User: The target is the head-tail adaptor protein from Falsirhodobacter.

Target sequence: MRMNRPLTLETPMDLPDGMGGVRRQWRALGRLWGDVSAGTVREVSGVYRVSVRVRVRAVPEGSASRPMRGQRLRDGTRAFRIRAVTDEGENLICHAEEET

Starting binder: MELREVLLEIVASLQSNDLERFKELYEEFKELVEGINLEIFESLKAFFEEAIEEGELSFFYFSPEDVDEVVEEAQ

All structures and binding effects discussed here are computed predictions, not laboratory measurements.

In the first round, what does the binder edit F47I do?

Expert: F47I ranks far lower than the start. The binder's F47, in helix 3, rests against the target's P6, R31 and W33, whereas the isoleucine variant cannot be placed reliably. A smaller, branched side chain probably cannot cover that patch as a flat ring does. The start remains the running best.

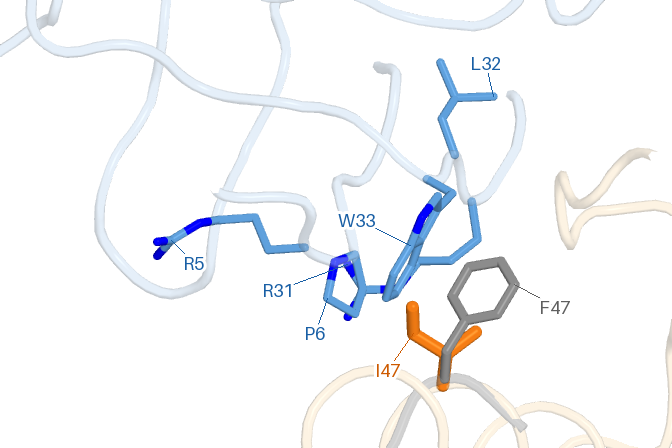
F47I overlaid on the earlier pose, with the old side chain gray, the new one orange, and target residues including P6, R31 and W33 blue. Each close-up shows one of several predicted models, with close polar atoms joined by dashes; only those that persist from model to model count as bonds in the text.

User: What about L44I, also in helix 3?

Expert: Predicted binding is essentially unchanged. Both isomers lie against the target's W33, suggesting that either hydrophobic shape serves here. The running best keeps L44.

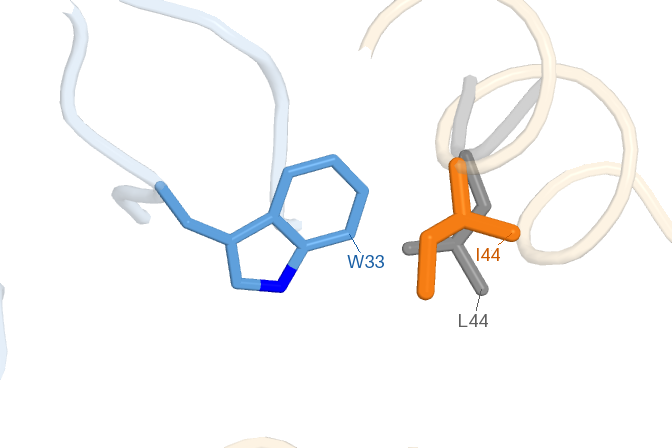
L44I beside the target's W33.

User: And F60Y together with D66S?

Expert: The pair is strongly disfavored by the calculation and is dropped. In the running best, loop residue F60 meets the target's R31, and D66 in helix 4 meets the target's W33. The variant has no dependable modelled position, so neither edit can be singled out.

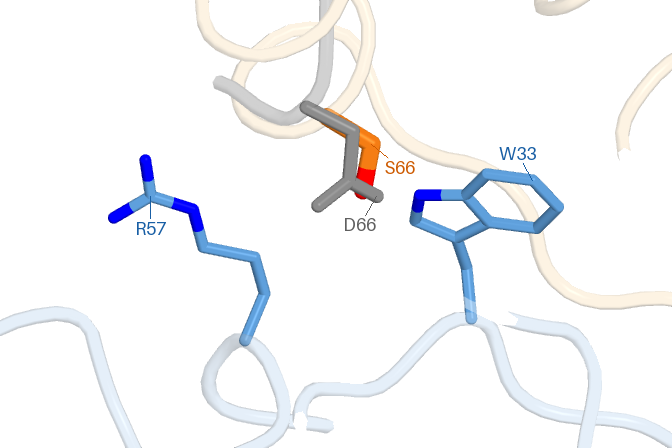
D66S with the target's W33 and R57.

User: How does A46E fare?

Expert: It is predicted to bind more tightly. Alanine at this helix 3 position makes no lasting contact, but glutamate forms a salt bridge with the target's R31. That arginine already pairs with the binder's E50 in the starting design and seems to welcome more negative charge. A46E enters the running best.

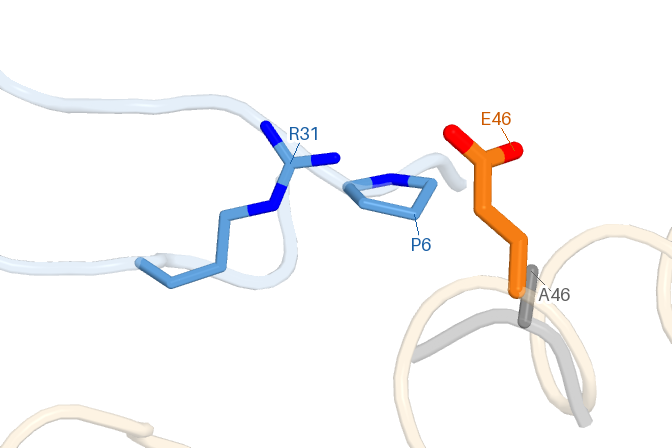
A46E near the target's P6 and R31.

User: What happens with E50K, D66V and E69D?

Expert: Predicted binding is greatly reduced, so none is kept. K50 gives up the salt bridge to the target's R31, and the binder's E46 loses its own. V66 still touches the target's W33 but cannot pair with R57, while D69 bridges to the target's R57 but no longer to R2 or R55. Removing acids from an arginine-rich site is a plausible cause, though the edits are not separated.

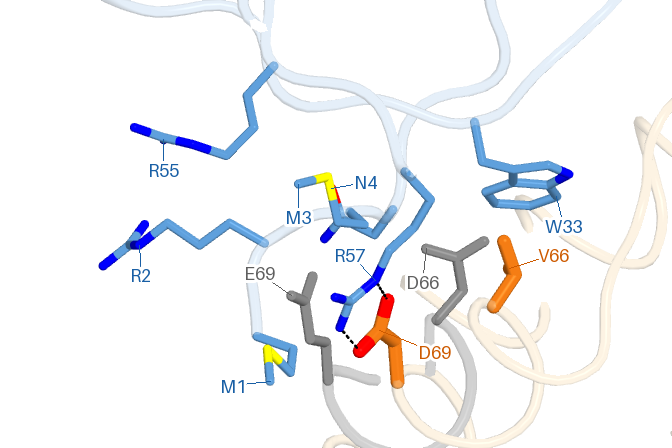
E69D and D66V among the target's R2, W33, R55 and R57.

User: And E50D with E69D?

Expert: This design ranks higher and becomes the running best. The shorter acids preserve the salt bridges, D50 to the target's R31 and D69 to its R2, R55 and R57. The binder's Y61 also gains a hydrogen bond to the target's S65. Aspartate may give up less flexibility on pairing, and the result suggests that E69D was not by itself the previous round's problem.

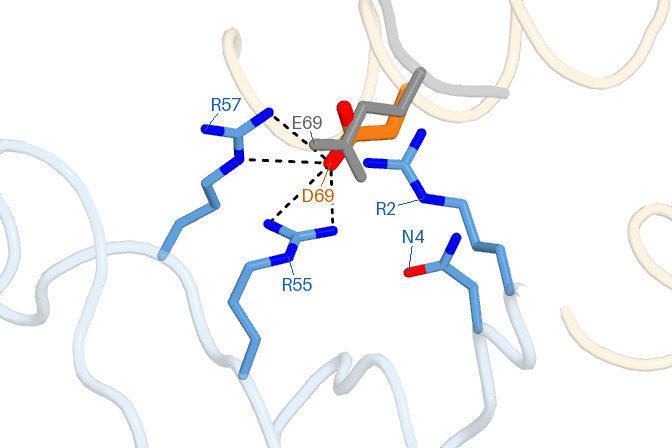
E69D with the target's R2, N4, R55 and R57.

User: What do F59Y, D69T and E73A do?

Expert: They rank far lower and are discarded. In the running best, F59 lies along the target strand from A28 to R31, D69 pairs with target arginines, and E73 grazes the target's R2. Losing D69's charge could matter, but the variant yields no trustworthy complex in which to check.

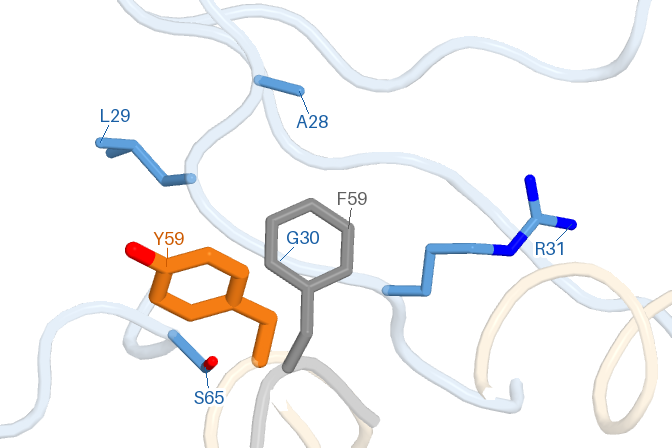
F59Y beside the target's A28 to R31 and S65.

User: How about I40V, F60Y and E65I?

Expert: That variant is predicted to bind much more weakly, and the running best stands. The shorter V40 hardly reaches the target's W33, which I40 leans on. Y60 stays against the target's R31, but the binder's E46 loses its bridge there. I65 trades contact with the target's R57 for contact with its E90, and any relief of charge repulsion apparently fails to compensate.

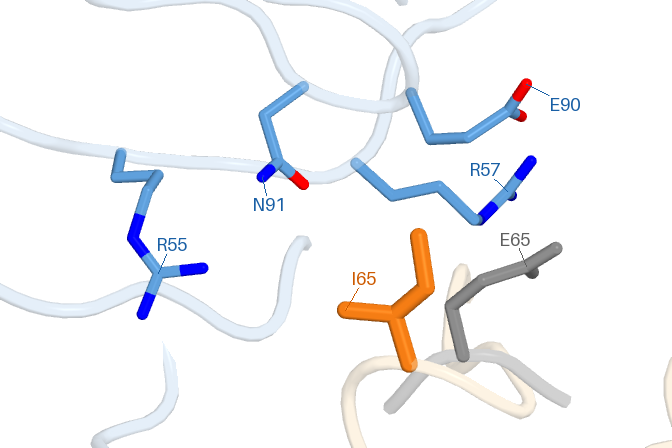
E65I with the target's R55, R57, E90 and N91.

User: What comes of E46A, F60Y and V70I?

Expert: The calculation strongly disfavors them, and none carries forward. A46 forfeits the salt bridge to the target's R31, Y60 still meets that arginine, and I70 only brushes the target's W33. The binder's I40 and D69 also lose the target's W33 and R55, respectively. Undoing A46E probably contributes; F60Y recurs in poorly ranked variants but is never isolated.

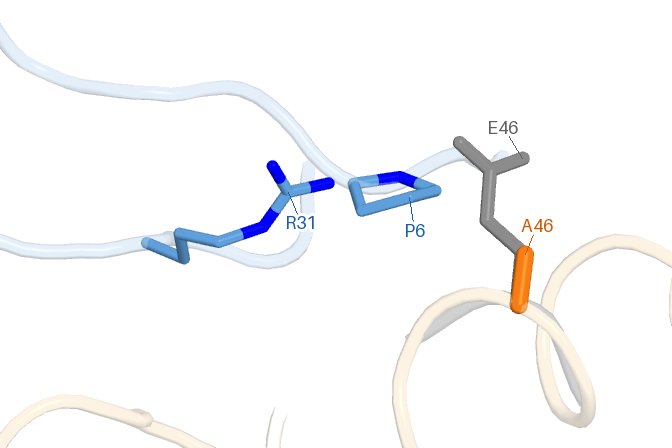
E46A near the target's P6 and R31.

User: And F60E alone?

Expert: Predicted binding is reduced, so F60 stays. E60 gains a salt bridge to the target's R31, but the binder's E46 loses its bridge to the same arginine, and D69 parts from the target's R55. The new acid may simply compete for a partner that is already engaged.

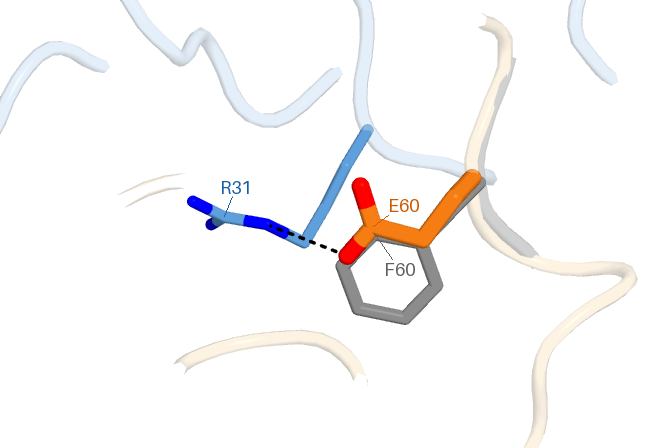
F60E beside the target's R31.

User: What about L44F with F59R?

Expert: The pair ranks far lower and is set aside. F44 still contacts the target's W33. R59 retains the backbone hydrogen bond to the target's R31 but loses the ring's packing along that strand, while the binder's I40 leaves the target's W33 and Y61 leaves the target's S65. Lost packing and positive charge near an arginine are likely costs, although L44F may share the blame.

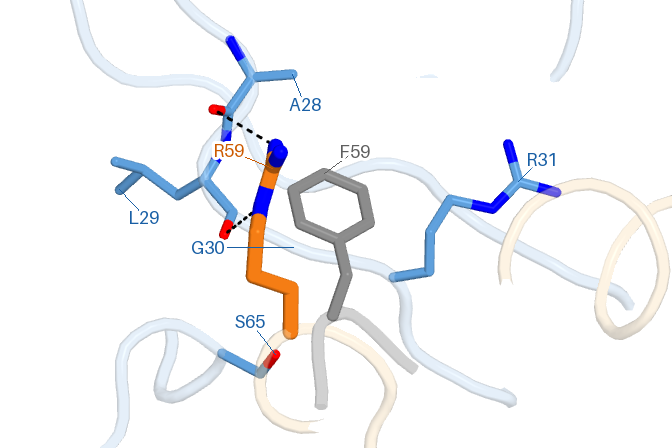
F59R with the target's A28 to R31 and S65.

User: How does E72I, in helix 4, turn out?

Expert: It is predicted to bind far more weakly, so E72 remains. The glutamate only skims the target's R2, isoleucine makes no stable contact, and the binder's D69 loses its bridge to the target's R55. Negative charge may help in this region, but the contacts do not fully explain so large a drop.

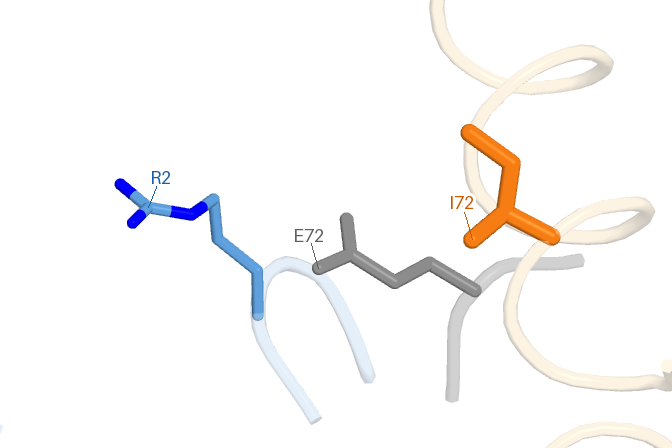
E72I near the target's R2.

User: And a round with Y61H, E65G and E73Q?

Expert: Predicted binding is improved, and all three join the running best. H61 keeps the backbone hydrogen bond to the target's R31 and the contacts with its L32 and S65, though not V59. G65 removes an acid near the target's E90 and hydrogen-bonds through its backbone to the target's R57. Q73 gains a hydrogen bond to the target's N4. Any of these could contribute.

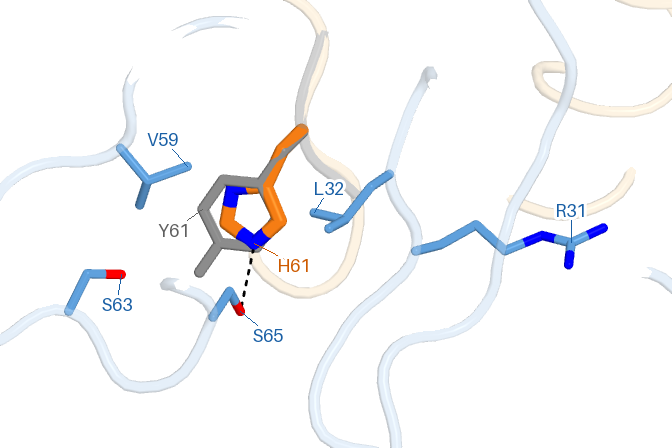
Y61H among the target's R31, L32, V59 and S65.

User: What does V70M do?

Expert: It ranks much lower, and V70 is retained. Methionine reaches from helix 4 to the target's W33 more fully than valine, yet the binder's E46 loses contact with the target's P6, and D69 its bridge to the target's R2. The longer side chain may nudge the binder out of position.

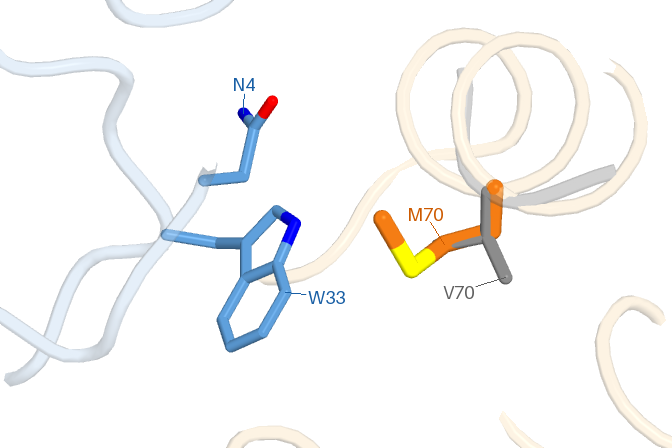
V70M with the target's N4 and W33.

User: And S43G?

Expert: This edit is favored by the calculation and gives a new running best. Serine in helix 3 sits against the target's W33, while glycine only lightly touches that residue and the target's P6. Meanwhile the binder's V70 settles onto the tryptophan, and Q73 adds contact with the target's M3 and a hydrogen bond to its N4 backbone. Removing the side chain may allow a closer fit.

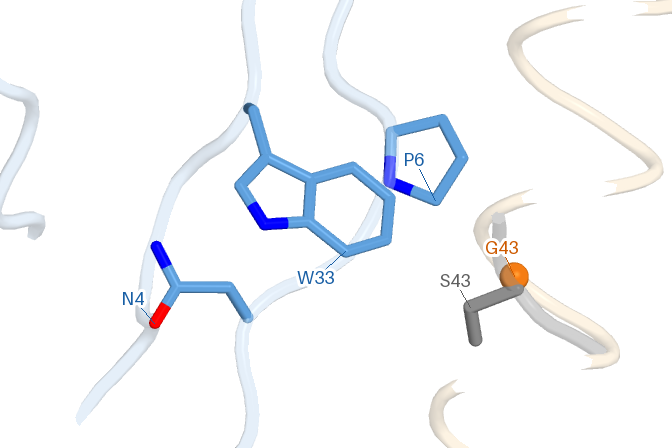
S43G near the target's N4, P6 and W33.

User: What about D50E with F59Q?

Expert: Predicted binding is reduced, leaving the running best as it is. E50 keeps the salt bridge to the target's R31, and Q59 keeps the backbone hydrogen bond, but the packing along the target's A28 to R31 disappears. The missing ring seems the likelier cause, though it is not tested alone.

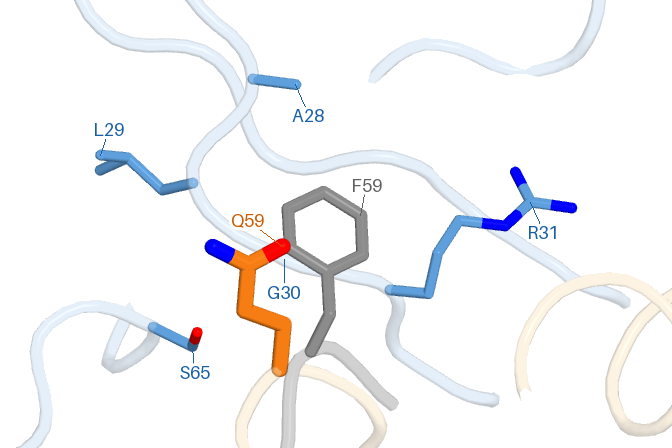
F59Q beside the target's A28 to R31 and S65.

User: Which design is best overall, and what does this target want?

Expert: The best carries S43G, A46E, E50D, Y61H, E65G, E69D and E73Q. It ranks far higher than the start, with a confidently modelled interface.

Final binder: MELREVLLEIVASLQSNDLERFKELYEEFKELVEGINLEIFEGLKEFFEDAIEEGELSFFHFSPGDVDDVVEQAQ

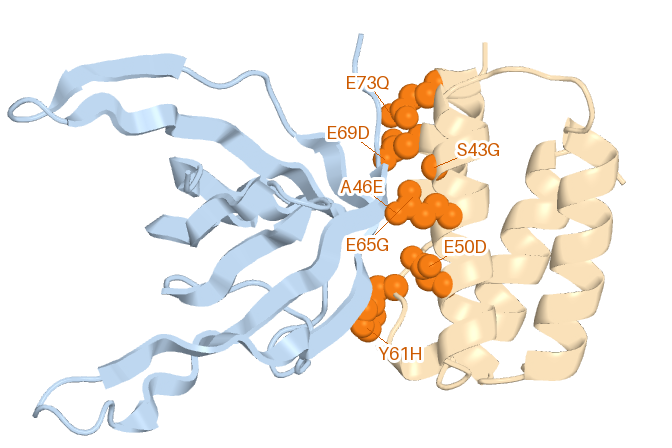
The whole final complex, with the target pale blue, the binder pale orange and side chains that differ from the start as orange spheres.

The predictions favor hydrophobic cover for the target's W33, supplied by the binder's I40, L44, F47, F62 and V70. Fit appears to matter more than bulk: phenylalanine is preferred to isoleucine at 47, valine to methionine at 70, and glycine to serine at 43, while 44 accepts leucine or isoleucine.

Along the target's strand, they favor aromatic binder residues at 59 to 61, with F59 and H61 bonding backbone to backbone with the target's R31. The target's arginines call for acids: E46 and D50 for R31, and D66, D69 and E72 around R2, R55 and R57. The binder's G65 and Q73 add neutral hydrogen bonds, though their support comes from a combined edit.

The calculations argue against stripping those acids, replacing the rings at 47 or 59, or crowding the target's W33. They also caution against new contacts that cost existing salt bridges, as with F60E and V70M.